Swapping residues in a nanobody against a Halomonas desiderata DUF6683 family protein

The target is a DUF6683 family protein from Halomonas desiderata, possibly just one domain of it.

Target sequence: MASQFDELLRYNQMDPTDLADALTAYTVVMWLVANDRLDGQSDPARLKAVSEQIGPQFRAAPELRSLSPEQRAAEYERVAAMSLYGIAAYTAFEQKGDRSAKAELQAAAQESMQRVGWDLAALDITHRGFKPRR

Starting nanobody, numbered sequentially along the chain: QVQLQESGGGLVQAGDSLRLSCTTSGSVFRLLEMGWFRQAPGEEREFGASITASGRTNYADSVKGRFTISRDNAKNTVYLQMNSLKAEDTAVYYCAARFPISLRRGGEYPYWGQGTQVTVSS

Folding the sequences together gives this model.
Amino acid sequence: MASQFDELLRYNQMDPTDLADALTAYTVVMWLVANDRLDGQSDPARLKAVSEQIGPQFRAAPELRSLSPEQRAAEYERVAAMSLYGIAAYTAFEQKGDRSAKAELQAAAQESMQRVGWDLAALDITHRGFKPRR
Amino acid sequence: QVQLQESGGGLVQAGDSLRLSCTTSGSVFRLLEMGWFRQAPGEEREFGASITASGRTNYADSVKGRFTISRDNAKNTVYLQMNSLKAEDTAVYYCAARFPISLRRGGEYPYWGQGTQVTVSS
Repeated sequence: MASQFDELLRYNQMDPTDLADALTAYTVVMWLVANDRLDGQSDPARLKAVSEQIGPQFRAAPELRSLSPEQRAAEYERVAAMSLYGIAAYTAFEQKGDRSAKAELQAAAQESMQRVGWDLAALDITHRGFKPRR
Repeated sequence: QVQLQESGGGLVQAGDSLRLSCTTSGSVFRLLEMGWFRQAPGEEREFGASITASGRTNYADSVKGRFTISRDNAKNTVYLQMNSLKAEDTAVYYCAARFPISLRRGGEYPYWGQGTQVTVSS
């Protein structure tokens, strides 16, 4: 039974069995949420460059390489759930014009990524990946 | 796995209204940006209207004010309400879908229905 997140990964020519690909997609979703860009068309070339920059970093991370198959599956499911929740919540709050709830979601996305070293509000996307905004 | 099926086409007279529907299979509809395109005989397929997952709409100039795109997430269905139809609206109308998030793929529409014929007689 394919999940919605698996289909999103397949659409993007990514592997729904690969935790590094899942984390890559999750990071980009969180960036789009935090920067109010999820509902618009972002530059595909810049998003591809971000994926190419951060995917290998996740794949090489010792914390991820040491996970058991069971731990990888659990982490994949957590990442999928967080990604789908971010998309669904952002979409609903945009539809309703609920700016306060959207701001809370954006702050949560920012906090979740700061714990792994990504200050989403301080980053732009470029043709070479993430780059400090100033 | 995303499959789209149009319905509601037919023969109408100029000035009439017609409502097209497009039903999406699978559980991903609420993530999708949906669009309606049309192709008249001997012409290239042209954009008509689109609607994002949150409900933002975009229209080609040729249909603004006459066509309305809408979606019902509970029914996995996108609609095209076509009012004040003209003979030049005669075409096969196609439903299309894409994810709004591009990572390793461009922003093209990879999912298409088979089309439904709309014929507007004078």

All structures and binding outcomes here came from computation, and none were measured.

Candidate 1. The p.Leu31Met swap in CDR1 enhanced predicted affinity. Leu31 had rested against the target's Ile87, and methionine kept that contact while also reaching Leu84. Its longer, flexible side chain probably covered more of this hydrophobic helix surface. This candidate became the parent.

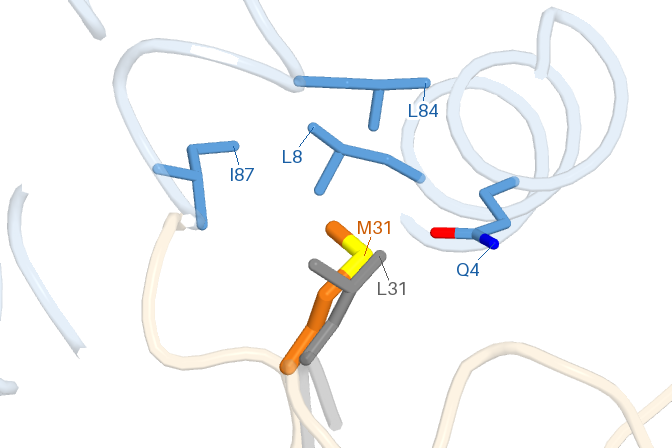
The p.Leu31Met swap near target Leu84 and Ile87, with the old side chain gray, the new one orange and target residues blue. These views use one predicted model apiece and draw its polar contacts as dashes; only those that persist from model to model count as bonds in the text.

Candidate 2. With p.Arg104Asn in CDR3, predicted binding was about equal to the parent's. Arginine had formed a salt bridge with target Asp21 and touched Met14, but it also lay near the target's like-charged Arg59. Asparagine gave all that up and hydrogen-bonded to the target's Asn12 backbone, while binder Met31 lost Leu84. Relief from repulsion may have offset the losses. The parent stayed.

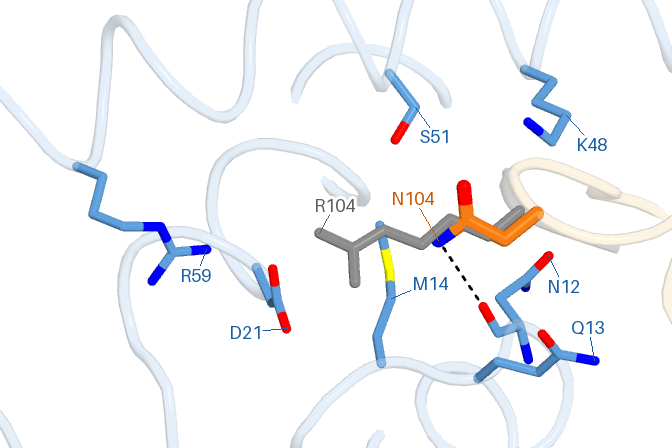
The p.Arg104Asn swap with target Asn12, Met14, Asp21 and Arg59.

Candidate 3. Carrying p.Ser54Asp in CDR2, the binder was predicted to fall far short of the parent. Ser54 had hydrogen-bonded to target Asp39 and lain against Glu94. The variant could not be placed reliably on the target, but putting a carboxylate between two acidic residues was a likely cause. The swap was dropped.

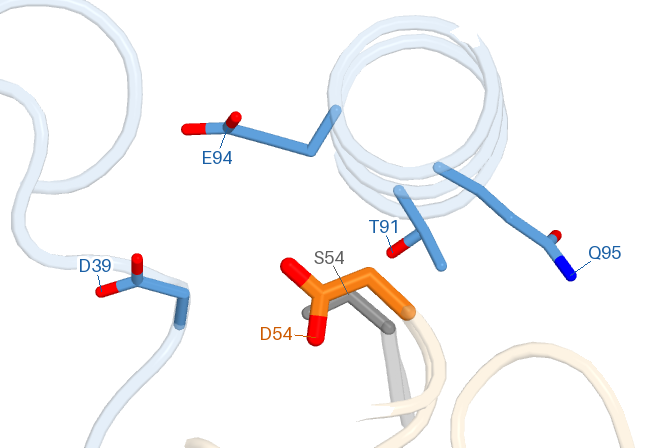
The p.Ser54Asp swap with target Asp39, Thr91, Glu94 and Gln95.

Candidate 4. Together, p.Val28His and p.Glu108Tyr seemed to hurt modelled binding. Val28 had touched target Gln4 and Glu7, whereas histidine reached only Gln4. Tyr108 turned a glancing contact with target Tyr11 into packing and a backbone hydrogen bond. Despite some gains elsewhere, binder Leu103 lost Met14 and Ala25, and Ser102 lost Pro44. A less well seated CDR3 may explain the result, though neither swap could be singled out. Neither was kept.

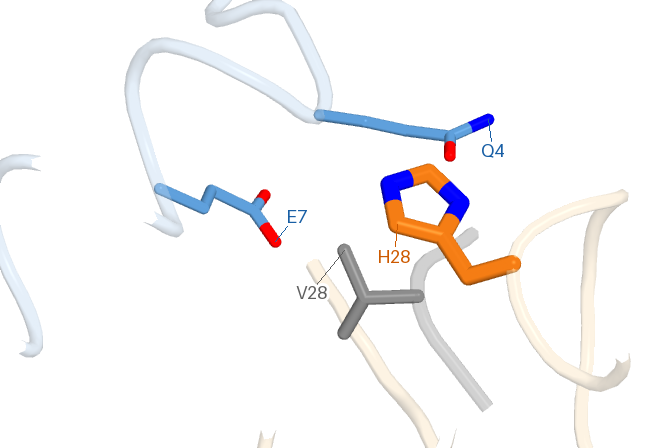
The p.Val28His swap beside target Gln4 and Glu7.

Candidate 5. For the variant with p.Ser54Thr, p.Ile101Asn and p.Gly106Arg, predicted affinity declined. Ile101 had nestled among target Leu8, Leu32, Leu38 and Ile87. Asparagine kept only Leu32 of these and made hydrogen bonds to the target loop at Leu38, Gly40 and Ser42. Thr54 retained the bond to Asp39, Arg106 reached the Gln41 backbone, and the binder shifted its pose. The new polar contacts perhaps failed to repay the lost hydrophobic burial. The parent stood.

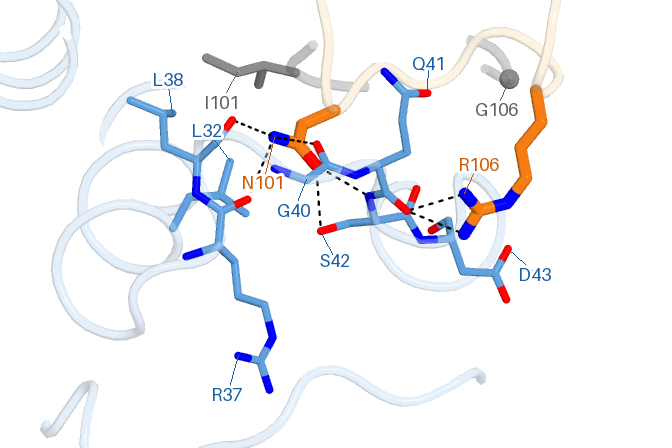
The p.Ile101Asn and p.Gly106Arg swaps with target Leu32, Leu38, Gly40, Gln41 and Ser42.

Candidate 6. The pair p.Ser102Gly and p.Gly107Ser reduced predicted affinity. Ser102 had sat against target Pro44, which glycine only grazed. Gly107 had brushed the same proline, and serine there made no lasting contact. Binder Phe99 did gain a backbone hydrogen bond to Tyr11, but moving a glycine within CDR3 may have changed the shapes the loop preferred. Both swaps were discarded.

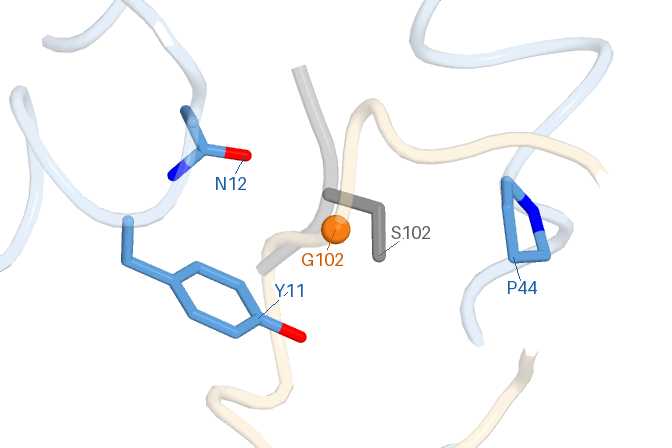
The p.Ser102Gly swap near target Tyr11, Asn12 and Pro44.

Candidate 7. With p.Ser54His, predicted binding was far worse than the parent's. Where serine had fitted between target Asp39 and Glu94, histidine yielded no dependable model of the complex. Charge repulsion was an unlikely explanation this time, so the site probably also limits size or needs the hydroxyl's particular geometry. Ser54 stayed.

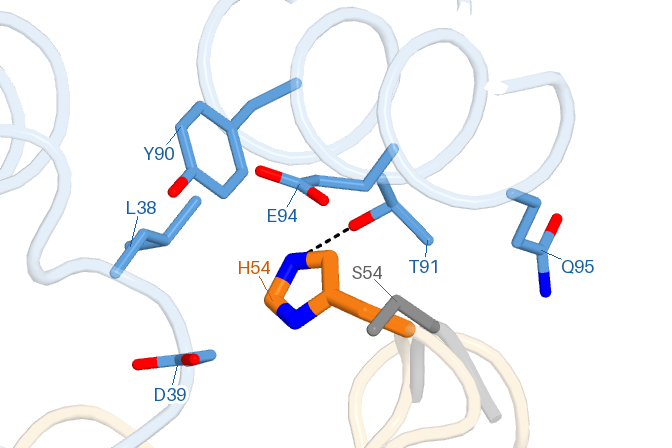
The p.Ser54His swap with target Asp39, Tyr90, Thr91 and Glu94.

Candidate 8. With p.Arg56Lys in CDR2, the binder was expected to track the parent closely. Arginine had made a salt bridge and a hydrogen bond with target Asp39, which lysine scarcely reached. Binder Ser54 picked up Thr91, and Arg104 lost a backbone bond to Asn12. The salt bridge thus appeared dispensable, at least with a positive charge still nearby. The parent was unchanged.

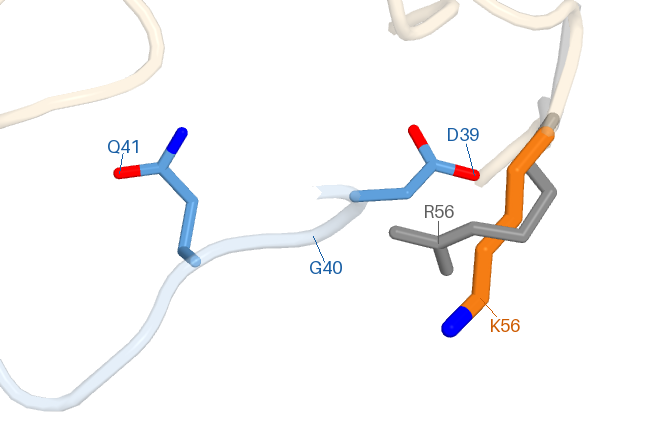
The p.Arg56Lys swap near target Asp39, Gly40 and Gln41.

Candidate 9. The p.Ser27Asn change in CDR1 seemed to help predicted binding. Serine had simply lain against target Gln4. Asparagine kept that contact, hydrogen-bonded to Ser3 and bonded to Gln4 through its backbone. The longer amide side chain probably suited the polar start of this helix. This became the parent, with Met31 carried along.

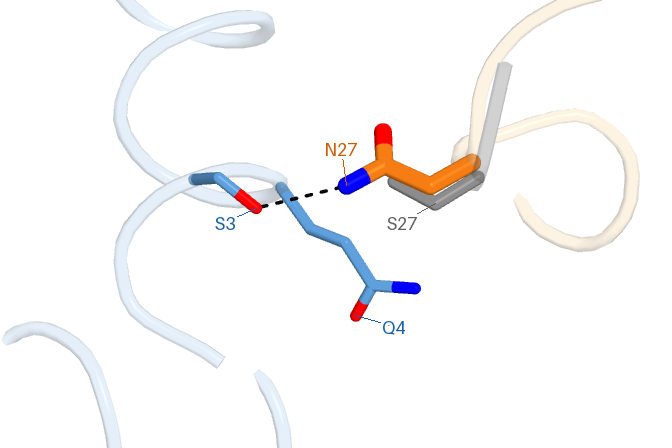
The p.Ser27Asn swap beside target Ser3 and Gln4.

Candidate 10. For p.Phe99Tyr, p.Ile101Phe and p.Ser102Met combined, predicted affinity declined sharply. In the parent, Phe99 had contacted target Glu7, Leu8 and Tyr11, Ile101 had filled the hydrophobic pocket, and Ser102 had touched Pro44. No trustworthy pose emerged for the variant. Enlarging all three side chains may have overcrowded the site, but the blame could not be divided. None was retained.

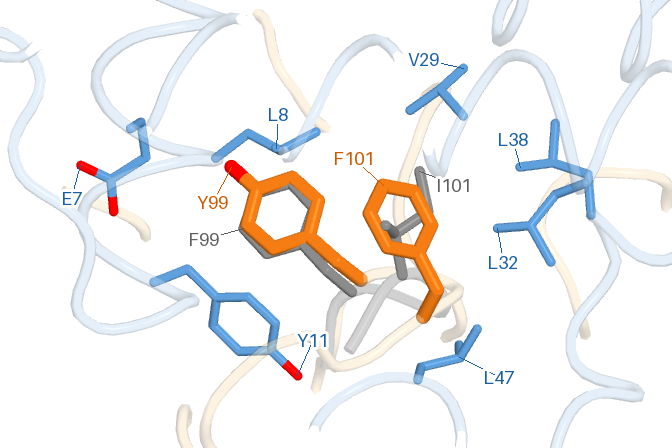
The p.Ile101Phe and p.Phe99Tyr swaps with target Glu7, Leu8, Tyr11, Val29, Leu32 and Leu38.

Candidate 11. The CDR3 swaps p.Leu103Ile and p.Pro110Gly together enhanced predicted affinity. Isoleucine kept leucine's packing with target Asn12, Met14, Ala25 and Val28, and traded a backbone hydrogen bond to Ser51 for one to the Lys48 backbone. Pro110 had leaned on target Tyr11, whereas glycine bonded to it through its backbone. Binder Arg105 also gained Asn12, and Val2 gained Glu7. Removing proline's rigid ring may have let the loop settle, though neither swap was tested alone. Both entered the parent.

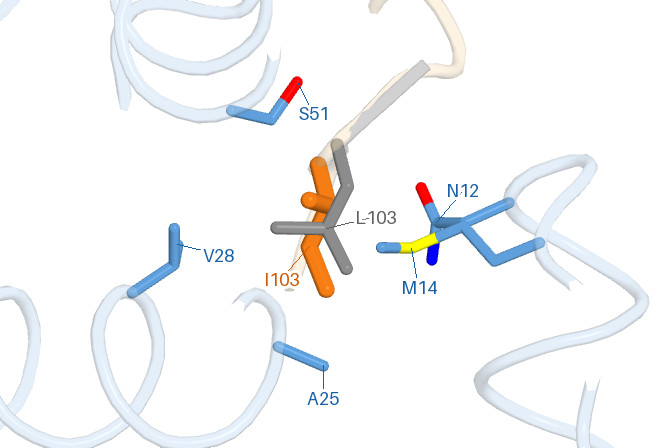
The p.Leu103Ile swap among target Asn12, Met14, Ala25, Val28 and Ser51.

Candidate 12. With p.Phe99His, predicted binding was worse than the parent's. Histidine still met target Leu8 and Tyr11 but lost phenylalanine's contact with Glu7. Further along CDR3, Ile101 lost Leu32 and Ser102 lost Pro44. In this version of the loop, the smaller and more polar ring may have given less support. The parent kept Phe99.

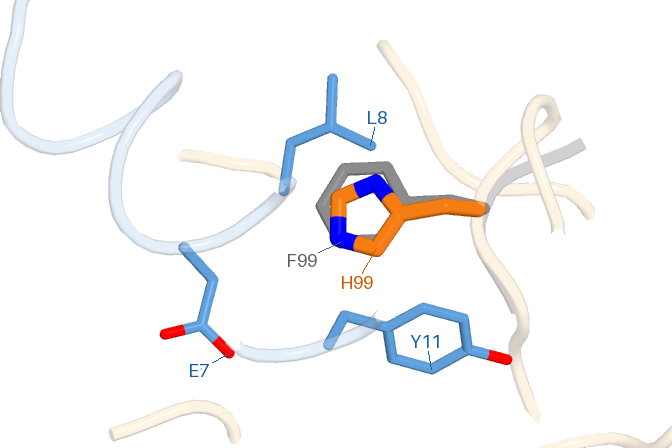
The p.Phe99His swap beside target Glu7, Leu8 and Tyr11.

Candidate 13. With p.Val28Tyr, p.Ser54Thr and p.Arg104Lys included, the binder was expected to underperform the parent. Tyr28 touched the same target residues as valine, Gln4 and Glu7, and Thr54 kept the hydrogen bond to Asp39. Lys104 lost both the Asp21 salt bridge and the closeness to Arg59, while binder Asn27 lost its bond to Ser3. The contacts pointed to no clear cause, although both candidates containing Thr54 had now fared worse. The set was dropped.

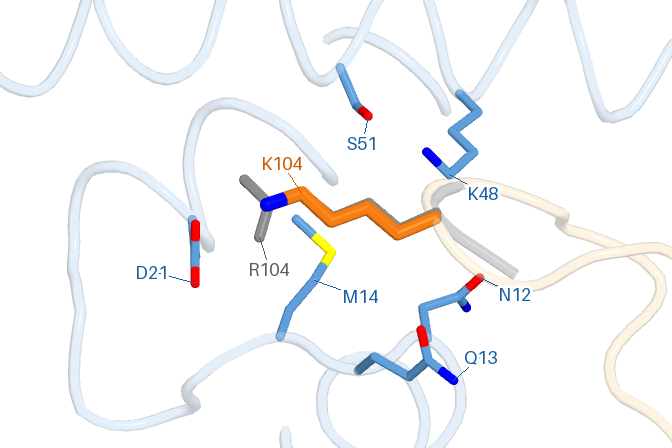
The p.Arg104Lys swap with target Asn12, Met14, Asp21 and Ser51.

Candidate 14. The p.Ile101His change seemed to hurt modelled binding. Isoleucine had contacted target Leu8, Val29, Leu32, Leu38 and Ile87, with a backbone bond to Asn12. Histidine kept Leu32 and Leu38 but otherwise turned to the target loop from Arg37 to Ser42, forming hydrogen bonds there. This echoed Asn101 and, as a lone swap, was firmer evidence that hydrophobic filling mattered more here than polar bonding. Ile101 stayed.

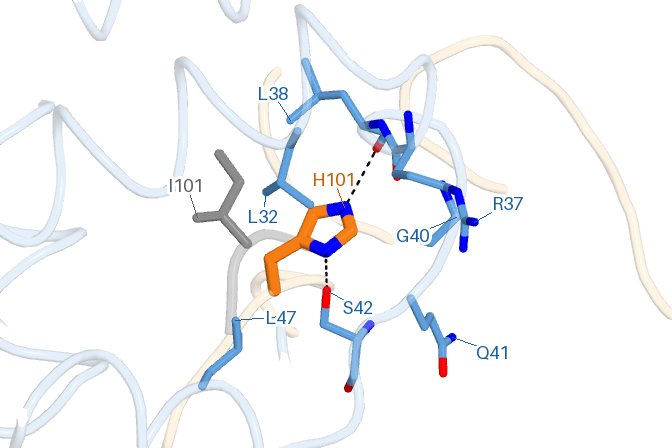
The p.Ile101His swap with target Leu32, Arg37, Leu38, Gly40 and Ser42.

Candidate 15. For the variant with p.Phe99His, p.Pro100Ile and p.Arg104Asn, predicted affinity improved. Pro100 had offered a backbone bond to target Ser42, whereas isoleucine packed against Leu38 and Ile87. His99 again lost Glu7, and Asn104 gave up Asp21 and Met14, escaped Arg59 and engaged Asn12 more closely. Alone, His99 had been unfavorable and Asn104 neutral on an earlier parent. That made the added hydrophobic contact of Ile100 a plausible contributor, but it was never isolated and the swaps may have cooperated. All three were carried forward.

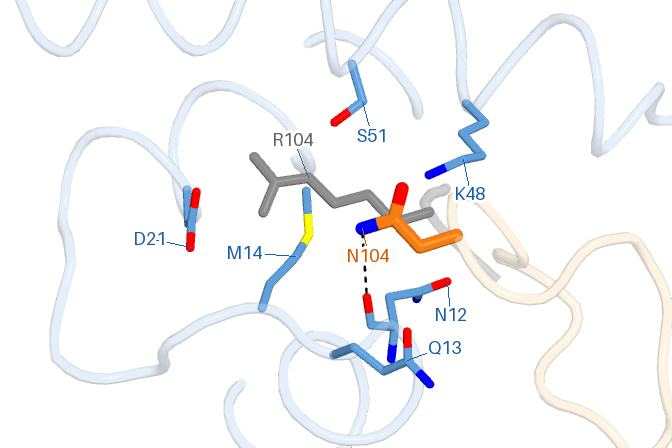
The p.Arg104Asn swap with target Asn12, Gln13, Met14 and Asp21.

Candidate 16. The combination of p.Ile101Glu, p.Asn104Leu and p.Gly110Ser greatly reduced predicted affinity. The parent had Ile101 in the pocket, Asn104 bonded to target Asn12 and Gly110 bonded to Tyr11, but the variant gave no reliable complex. Burying a charge among the target's aliphatic residues was the obvious suspect, though the other swaps could have contributed. The parent stood.

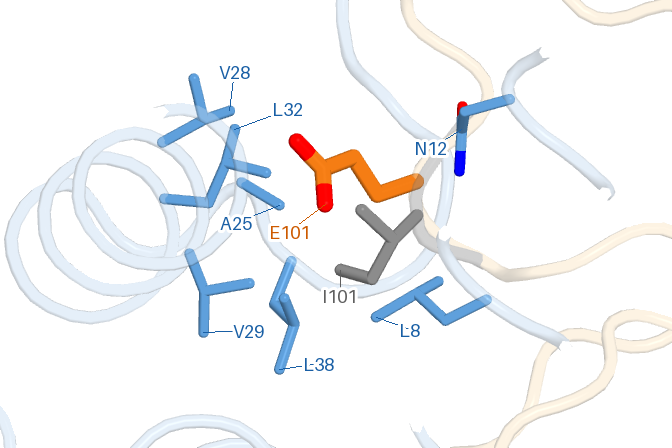
The p.Ile101Glu swap among target Leu8, Val29, Leu32 and Leu38.

Candidate 17. With p.Arg105Tyr, p.Gly107Ser and p.Tyr111Asn, predicted binding was far worse than the parent's. Tyr105 touched target Tyr11 as arginine had, and Ser107 lost glycine's faint contact with Pro44. Tyr111 had hydrogen-bonded to Glu7 and packed against Tyr11, while asparagine only skimmed Tyr11. Binder Glu108 and Gly110 also lost their backbone bonds to Tyr11, suggesting that the loop's hold on that residue had loosened. None of the swaps was kept.

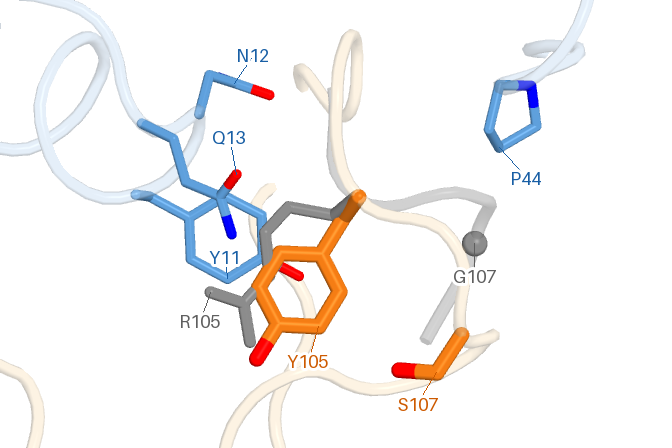
The p.Arg105Tyr and p.Gly107Ser swaps near target Tyr11, Asn12 and Pro44.

The best design overall was candidate 15, which carried p.Ser27Asn, p.Leu31Met, p.Phe99His, p.Pro100Ile, p.Leu103Ile, p.Arg104Asn and p.Pro110Gly. It was predicted to bind far better than the starting nanobody, with a confidently modelled interface.

Final sequence: QVQLQESGGGLVQAGDSLRLSCTTSGNVFRMLEMGWFRQAPGEEREFGASITASGRTNYADSVKGRFTISRDNAKNTVYLQMNSLKAEDTAVYYCAARHIISINRGGEYGYWGQGTQVTVSS

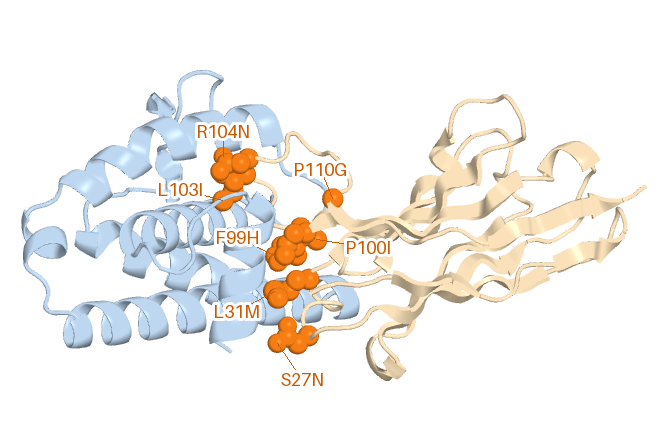
The whole final complex, with the target pale blue, the binder pale orange and side chains that differ from the start as orange spheres.

For this target, the predictions favored an aliphatic core on the binder. Ile101 filled the pocket at target Leu8, Val29, Leu38 and Ile87, with Ile100 and Met31 covering the surface around Ile87, and Ile103 lying against Met14, Ala25 and Val28. Around that core they favored CDR3 hydrogen bonds to target Asn12 and Tyr11, with glycine at binder position 110 and tyrosine at 111, though the evidence for those two came from combined swaps. At the edges they favored asparagine at 27 for target Ser3 and Gln4, and a small hydroxyl-bearing serine at 54 for Asp39.

The binder's salt bridges at 56 and 104 appeared to matter little, and histidine at 99 did well only alongside Ile100 and Asn104. The clearest things to avoid were acidic or bulky residues at 54, polar residues at 101 even when they added hydrogen bonds, and enlarging several of the CDR3 core side chains at once.